User: How does a small helical protein hold a surface where lysines crowd around greasy aromatic rings, with only an occasional acid among them? Grease alone leaves the charges unanswered, and charge alone wastes the rings. The target here is the N-terminal domain of a Crinkler effector protein from the fungus Rhizophagus irregularis, and the binder is a 70-residue minibinder.
Target sequence: MDDEIMDDEIILNCIVKESPGTIFQVSINKKKSIYKLKKEIKKELSDAFQNIDPIGIKLWSVQLRQNDSRLTQLRNYSASEVDNLGKEAQYSTFEVGEYFNTNVRDNIHVIVQGRRISLQQLMNSE
Starting binder sequence: SLEEKIEIAVEAFIFELAEYQEENGSDLSKSIEEIKEKAREKFRKEYGEIDKELVEKEYQKVIEILKKRQ

Co-folded model of the target and the binder:
Amino acid sequence: MDDEIMDDEIILNCIVKESPGTIFQVSINKKKSIYKLKKEIKKELSDAFQNIDPIGIKLWSVQLRQNDSRLTQLRNYSASEVDNLGKEAQYSTFEVGEYFNTNVRDNIHVIVQGRRISLQQLMNSE
Amino acid sequence: SLEEKIEIAVEAFIFELAEYQEENGSDLSKSIEEIKEKAREKFRKEYGEIDKELVEKEYQKVIEILKKRQ
Repeated sequence: MDDEIMDDEIILNCIVKESPGTIFQVSINKKKSIYKLKKEIKKELSDAFQNIDPIGIKLWSVQLRQNDSRLTQLRNYSASEVDNLGKEAQYSTFEVGEYFNTNVRDNIHVIVQGRRISLQQLMNSE
Repeated sequence: SLEEKIEIAVEAFIFELAEYQEENGSDLSKSIEEIKEKAREKFRKEYGEIDKELVEKEYQKVIEILKKRQ
């Protein structure tokens, strides 16, 4: 009767847009919220993301092979260009399983962006 | 830009809703105004002032989306 909870654990392979040589894994229950996923991702990246609030973290659901040549170019992609690779996990109240699947275990499943650059743009625009 | 400020303000609101939901369960209706104020305060501290009326319009869109899912 309690097997239902254990069946929902997934392992997400994540890549950092700003530093595409950084690939890491996060294990999470797919019934947890995107909010929890962002907090886990920040915890895994604490050295690189020390000054980034979890609110500033954007995530995209993707299905890219780890040798996809586009991965080396992620730093140069705009957010709209990343939208062509996958779907942004826009609502932090939604479940992880609503945005992500791990049917192909070795794919990159998540592109992670810290929004520090966007904040600098906001400060400069007015 | 103004559009980017609104986007971040809305994300702050969604994040506060998610935090409340994790702590208190799925029913957000009783605390929605408190959550709005908390989100506005966090945004103000990090990114400065933003037009409250424009942000409220966007907050209502989020609320409608969440109500439809219930």

Reply: The target's Y35, Y91 and F94 supply the rings, K32, K36, K38 and K39 the positive charge, and E98 an acid. Everything said here about binding, structures and outcomes alike, comes from computation and not from measurement. Each round changes the running best, and a substitution is kept only if the prediction improves.

User: Round one is R69→H, in the binder's third helix. The starting design has no placement on the target that the model trusts, so R69 has no contacts to name. What does histidine do?

Reply: It is predicted to improve binding, and H69 enters the running best. The model now settles on a placement in which H69 lies against the target's F94 and E98 and hydrogen-bonds to E98. A plausible reason is that histidine offers both a flat ring for F94 and a polar group for the acid.

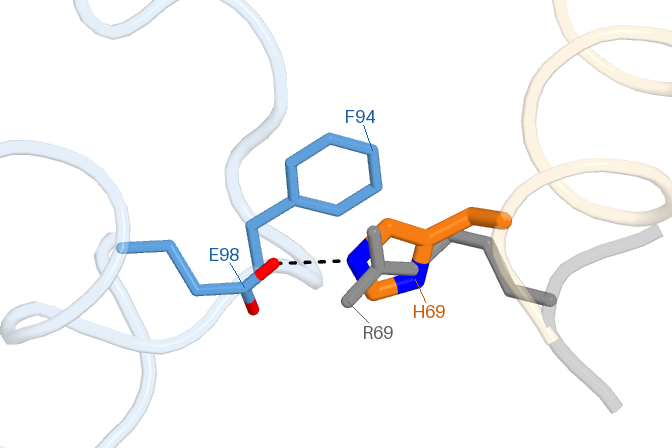
Close-up of R69→H, old side chain gray and new one orange, with the target's F94 and E98 in blue. Here and below, any dashes link polar atoms that lie close in one sampled model; the description keeps to bonds found in a majority of the models.

User: Round two pairs Y47→I in helix 2 with I65→Y in helix 3. Y47 has no lasting partner on the target, while I65 rests against the target's Y91. What happens?

Reply: The calculation strongly disfavors the pair, so the running best keeps Y47 and I65. No trustworthy placement remains, and so no new contacts can be read. Tyrosine is bulkier and more polar than isoleucine, which may suit the Y91 contact poorly, but the two changes came together and neither can be blamed alone.

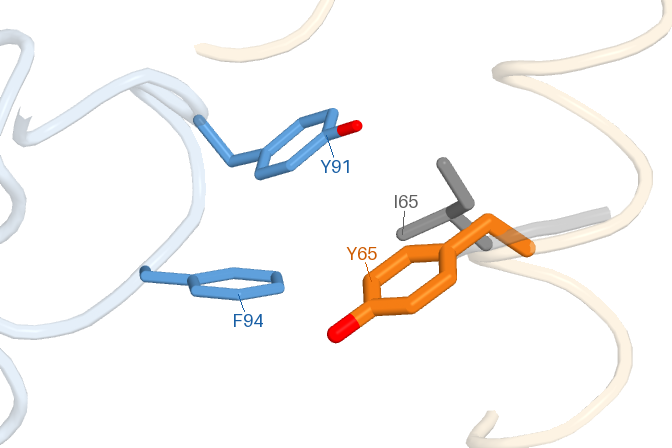
Close-up of I65→Y, the variant laid onto the earlier design's pose, with the target's Y91 and F94.

User: Round three is F15→A in helix 1. F15 sits against the target's Y35, P54 and I55. Can alanine replace it?

Reply: The predicted effect is strongly negative, and F15 stays. The model loses its hold on where the binder sits. Alanine is far smaller, so the likely cost is much of the greasy surface that phenylalanine offered those three residues.

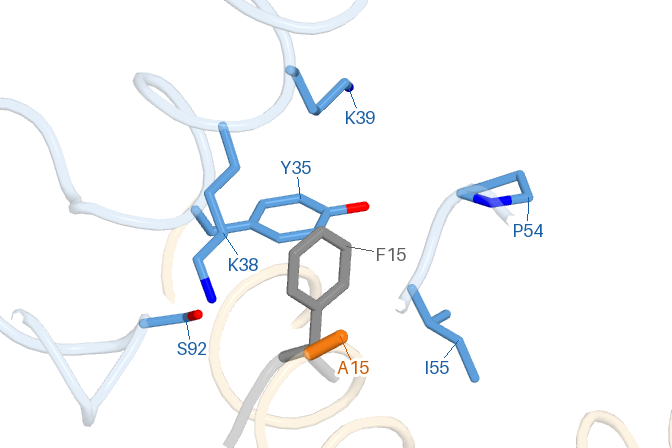
Close-up of F15→A, with the target's Y35, P54 and I55 among the residues drawn.

User: Round four is E19→D, also in helix 1. E19 hydrogen-bonds to the target's Y35 and lies along it. Aspartate keeps the charge, so is that enough?

Reply: By the prediction, no: the substitution is expected to hurt badly, and E19 is retained. The binder no longer has a dependable position. Since the charge is unchanged, the shorter side chain is the natural suspect; it may not reach Y35 as glutamate does.

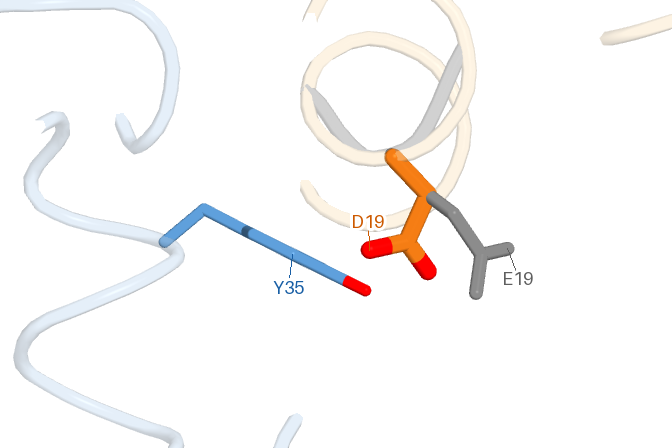
Close-up of E19→D, the variant laid onto the earlier design's pose, with the target's Y35.

User: Round five returns to position 69 with H69→L. The histidine touches the target's F94 and E98 and hydrogen-bonds to E98. Would a purely greasy side chain do?

Reply: Leucine is predicted to diminish binding severely, so the running best still carries H69. Its placement cannot be trusted, and no contacts replace the old ones. Leucine can still offer grease to F94, but it has no ring and nothing polar for E98, which probably accounts for the loss.

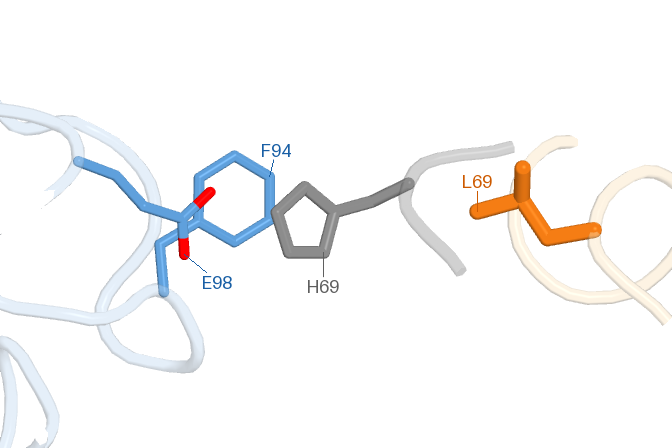
Close-up of H69→L, the variant laid onto the earlier design's pose, with the target's F94 and E98.

User: Round six is Q21→D in helix 1. The side chain of Q21 hydrogen-bonds to the backbone of the target's T93. How does aspartate fare?

Reply: Very poorly: the calculation strongly disfavors it, and Q21 remains. The modelled complex falls apart into uncertainty, leaving no contact to describe for D21. Aspartate is shorter than glutamine and carries a negative charge, and either difference could upset the bond to T93.

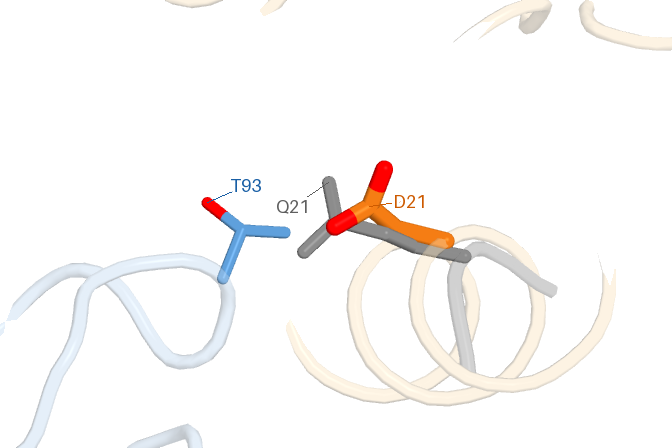
Close-up of Q21→D, the variant laid onto the earlier design's pose, with the target's T93.

User: Round seven tries H69→W. The old residue is again the histidine beside the target's F94 and E98, with its hydrogen bond to E98. Tryptophan at least keeps an aromatic ring.

Reply: Even so, the predicted effect is strongly negative, and H69 holds its place in the running best. No reliable docking survives. Tryptophan's size is the likeliest obstacle, as it is much bulkier than histidine. An aromatic ring alone does not seem to be enough here.

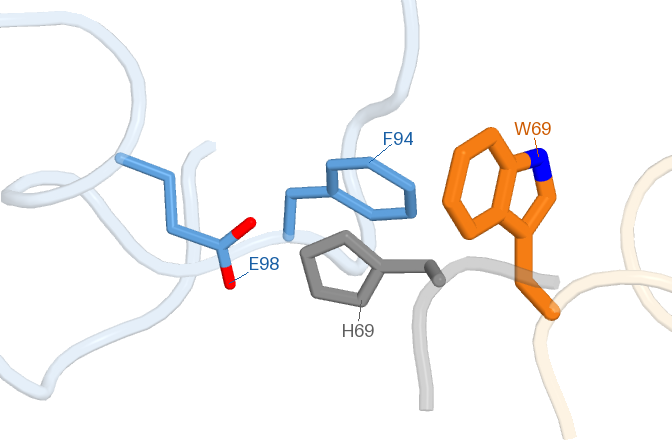
Close-up of H69→W, with the target's F94 and E98.

User: Round eight is E19→T. As before, E19 hydrogen-bonds to the target's Y35 and lies along it. Threonine is polar but short and uncharged.

Reply: It is predicted to impair binding greatly, and the running best is unchanged. The model finds no placement it can stand behind. Threonine, like aspartate before it, is shorter than glutamate, so reach is again the simplest explanation, with the lost charge perhaps adding to it.

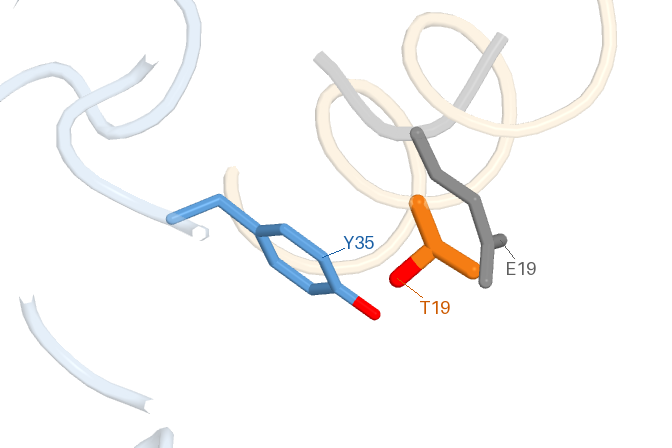
Close-up of E19→T, with the target's Y35.

User: Round nine is E11→R in helix 1, a full reversal of charge. E11 lies close to the target's E88, acid near acid. Does arginine fit any better, given the lysines nearby?

Reply: The calculation favors it, and R11 joins the running best. R11 forms a salt bridge with the target's E88 and lies against K58, though it also sits near the like charges of K38 and K58. Elsewhere, the binder's Y47 gains a hydrogen bond to the backbone of the target's I117. Trading repulsion from E88 for attraction probably outweighs the crowding by lysines.

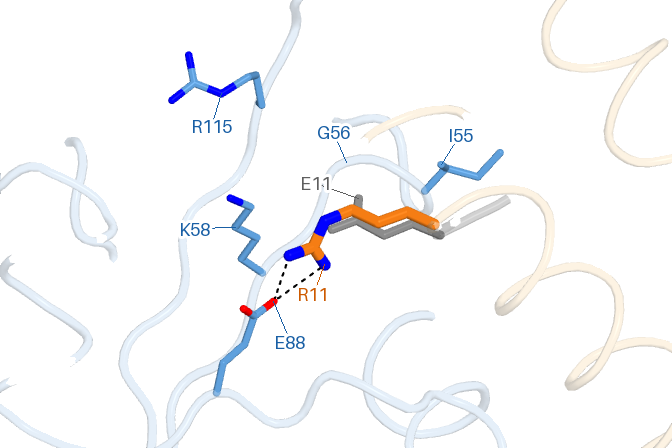
Close-up of E11→R, with the target's K58 and E88 among the residues drawn.

User: Round ten is L54→I in helix 3. L54 has no lasting contact with the target. Does such a quiet swap matter?

Reply: Hardly: predicted binding stays about level, and the running best keeps L54. I54 touches nothing on the target either, though Y47 loses its hydrogen bond to the backbone of I117. The two side chains are alike in size and greasiness, which fits the flat result.

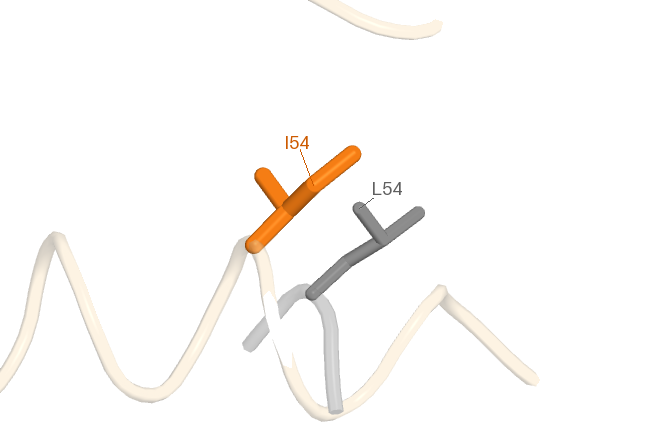
Close-up of L54→I; no target residue is close enough to be drawn.

User: Round eleven combines F15→A with E22→D, both in helix 1. F15 rests on the target's Y35, P54 and I55. E22 hydrogen-bonds to the target's S33 and touches Y35 and K36.

Reply: Together they are expected to help, and both are carried forward, although F15→A alone did badly in round three. The binder shifts on the target. A15 keeps only Y35, while D22 bonds to S33 through its side chain, to K32 through its own backbone, and touches both residues. R11 now reaches I55, E19 forms a salt bridge with K39, and I65 adds F94; E7's salt bridge with K58 is lost, as is R11's contact with K58. The smaller side chains may let helix 1 sit differently, but this round cannot divide the credit.

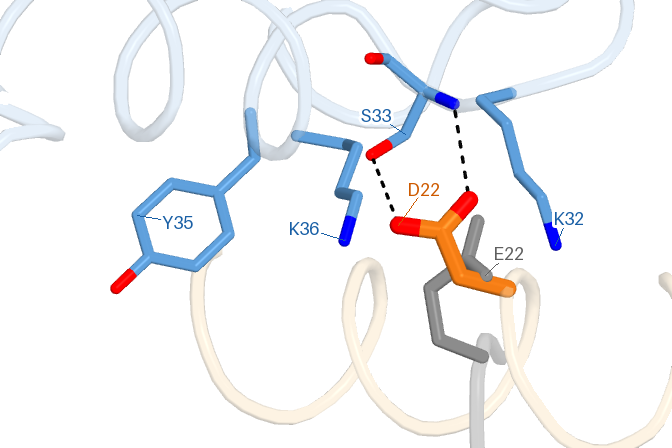
Close-up of E22→D, with the target's K32, S33, Y35 and K36.

User: Round twelve is L28→F, in the loop after helix 1. L28 has no lasting contact with the target. Can a residue out there change anything?

Reply: The predicted effect is positive, and F28 enters the running best. F28 does not touch the target either; the visible gain is that the binder's L66 now meets the target's T93. Phenylalanine's greater bulk might steady the binder's own fold, but the contacts do not show why the prediction improves.

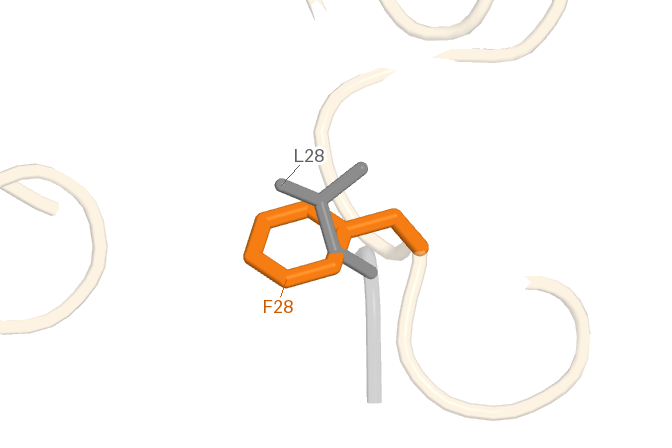
Close-up of L28→F; no target residue is close enough to be drawn.

User: Round thirteen is R11→L. In the shifted placement R11 touches the target's I55 and lies near the like charge of R116. Would leucine be a cleaner fit?

Reply: It is predicted to impair binding, so R11 is kept. L11 still touches I55, but the binder moves, and I14 loses I55 while L17 loses T93. Removing the clash of charge with R116 evidently does not pay for this. Leucine's shorter, uncharged side chain may hold helix 1 in place less well.

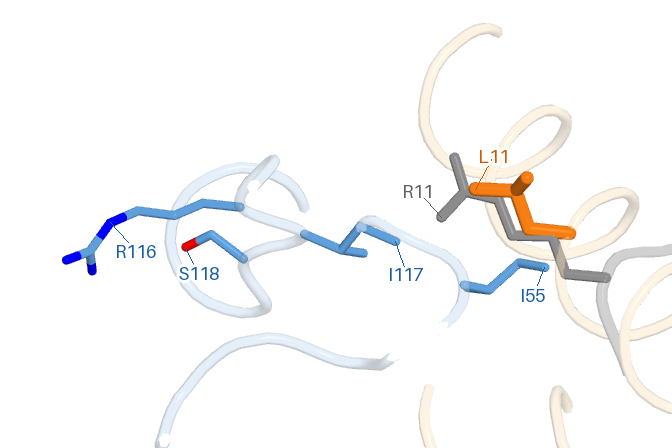
Close-up of R11→L, with the target's I55 and R116 among the residues drawn.

User: Round fourteen is S26→K, in the loop after helix 1. S26 has no lasting contact with the target. Does a positive charge find a partner?

Reply: It does, yet predicted binding comes out about even, and S26 stays in the running best. K26 forms a salt bridge with the target's E95, while Q21 loses its hydrogen bond to the backbone of T93. The new charge pair may simply be offset by that loss.

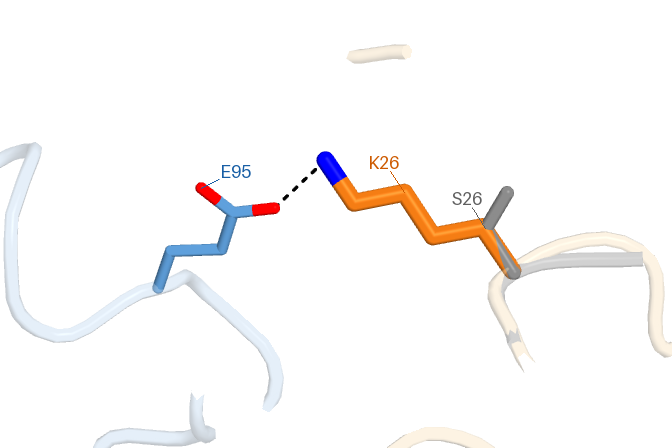
Close-up of S26→K, with the target's E95.

User: Round fifteen is D22→E, with A15 left in place. D22 bonds to the target's S33 through its side chain and to K32 through its backbone, and touches both. Is one extra carbon tolerable?

Reply: The calculation strongly disfavors it, so D22 remains. E22 keeps a hydrogen bond to S33 and touches K36, but its links to K32 are gone. The binder shifts, and R11 and I14 leave I55 while L17 leaves T93. E7 regains a salt bridge with K58, which does not rescue the prediction. The longer acid probably fits less closely beside K32 and S33.

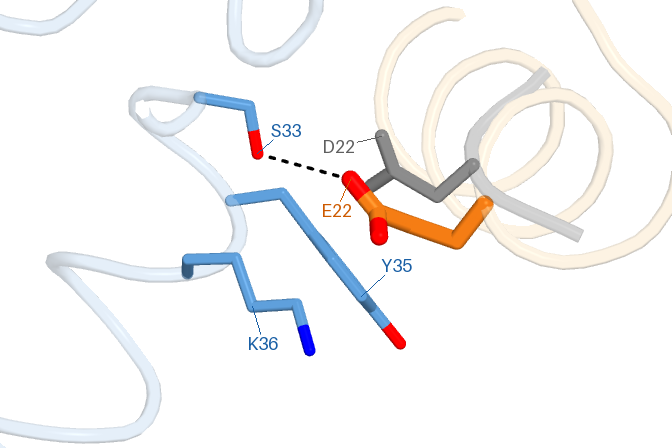
Close-up of D22→E, the old binder laid onto the new pose, with the target's S33, Y35 and K36.

User: Round sixteen is E4→L, near the start of helix 1. E4 has no lasting contact with the target. Does adding grease there pay?

Reply: Not noticeably: predicted binding is about the same, and E4 is retained. L4 does lie against the target's L122, and the binder's K5 and Y47 both reach M123, while S1 bonds through its backbone to E126. Leucine suits a greasy neighbor such as L122, but why these additions bring no gain is not clear from the contacts.

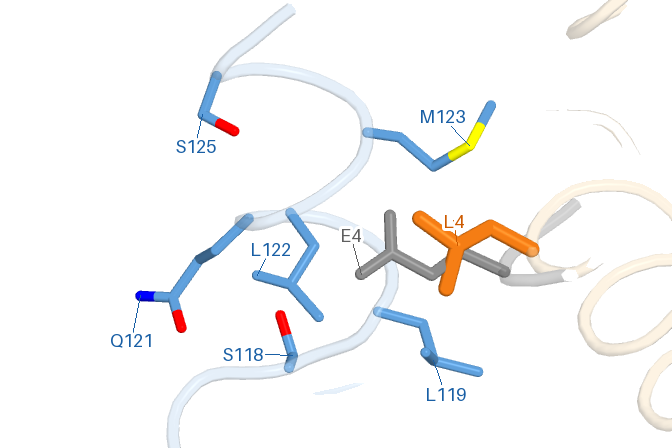
Close-up of E4→L, with the target's L122 and M123 among the residues drawn.

User: Round seventeen is A18→D in helix 1. A18 sits against the target's Y35 and T93. With lysines nearby, could an acid help?

Reply: It is expected to hurt severely, and A18 stays. The model can no longer place the binder with any assurance. Aspartate brings both charge and extra bulk to a spot where a small, greasy side chain had been lying against Y35, and that is the likely trouble.

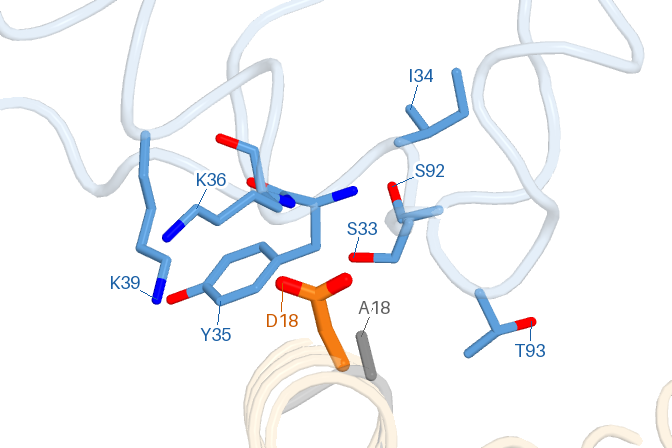
Close-up of A18→D, the variant laid onto the earlier design's pose, with the target's Y35 and T93 among the residues drawn.

User: Round eighteen is F43→Y in helix 2. F43 has no lasting contact with the target. What does the added hydroxyl do?

Reply: Next to nothing: predicted binding is essentially unmoved, and F43 is kept. Y43 does not meet the target either. The change is small and away from the interface, which agrees with the result.

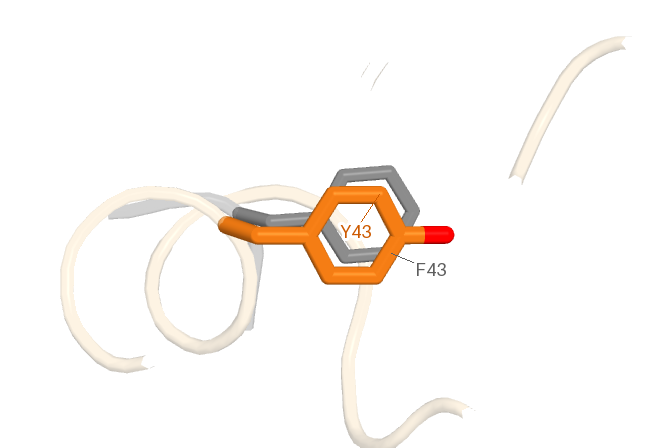
Close-up of F43→Y; no target residue is close enough to be drawn.

User: Round nineteen joins R11→L with K30→G in helix 2. R11 touches the target's I55 near R116, and K30 has no lasting contact with the target.

Reply: The pair is predicted to diminish binding greatly, and both old residues stay. L11 still touches I55, G30 touches nothing on the target, and the binder shifts so that L17 loses T93. R11→L alone was also negative, but less so. The extra harm may come from glycine, which tends to loosen helices, though K30→G was never tried alone.

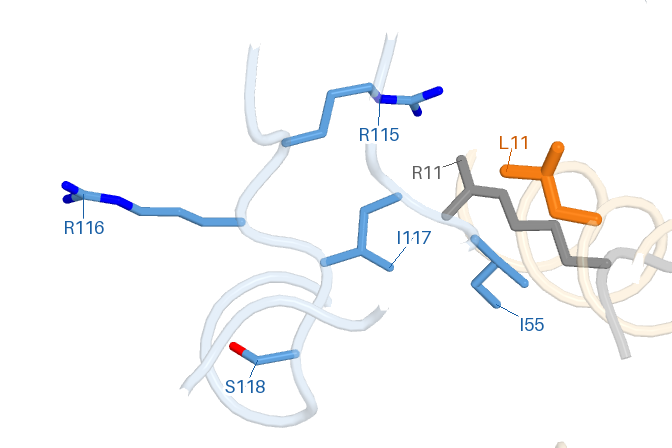
Close-up of R11→L, with the target's I55 and R116 among the residues drawn.

User: Which design stands as the overall best?

Reply: The one from round twelve, carrying R69→H, E11→R, F15→A, E22→D and L28→F. It is predicted to be far better than the start, with a placement the model trusts.
Final binder sequence: SLEEKIEIAVRAFIAELAEYQDENGSDFSKSIEEIKEKAREKFRKEYGEIDKELVEKEYQKVIEILKKHQ

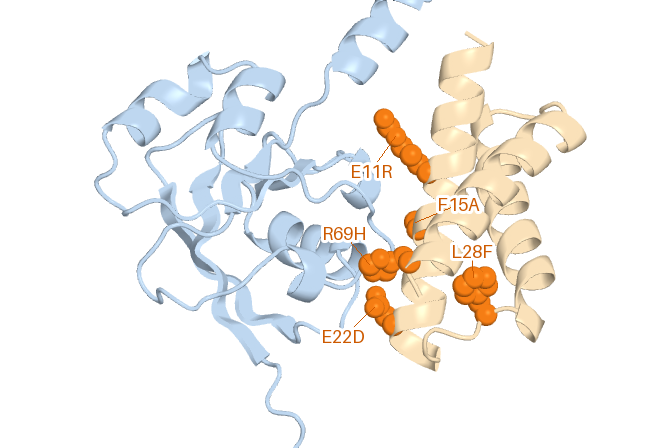
The whole final complex, target pale blue and binder pale orange, with the side chains that differ from the start as orange spheres.

User: So what does this target want from a binder?

Reply: The predictions favor a first helix that carries most of the interface, with the third helix closing over the target's F94.

Along helix 1, small residues suit the surface by Y35: A18 touches Y35 and T93, and aspartate there fails. A15 works alongside D22, but alanine at 15 did badly both times position 22 held glutamate; phenylalanine with D22 was never tested. Position 19 wants glutamate's length, since it reaches Y35 and K39 and both shorter replacements fail. Position 22 favors the shorter aspartate beside K32 and S33, at least with A15 present. Q21 is preferred over aspartate, though its bond to T93 can vanish without much predicted cost, as S26→K shows. At position 11, arginine does better than glutamate or leucine, even near R116. I14 and L17 add greasy contacts with I55 and T93, and E7 pairs with R116, but none of these was varied directly.

In helix 3, position 69 favors histidine, which is aromatic, polar and moderate in size; arginine, leucine and tryptophan all do worse. I65 and L66 give F94 greasy company, and tyrosine at 65 remains unresolved because it was tried only alongside Y47→I.

What to avoid is a charge pressed against Y35 at position 18, an acid facing E88, and a shortened side chain at 19. Glycine within helix 2 is a tentative addition to that list. F28 shows that a residue off the interface can matter for reasons the contacts leave open, while new contacts, such as those of L4 and K26, do not guarantee a better prediction.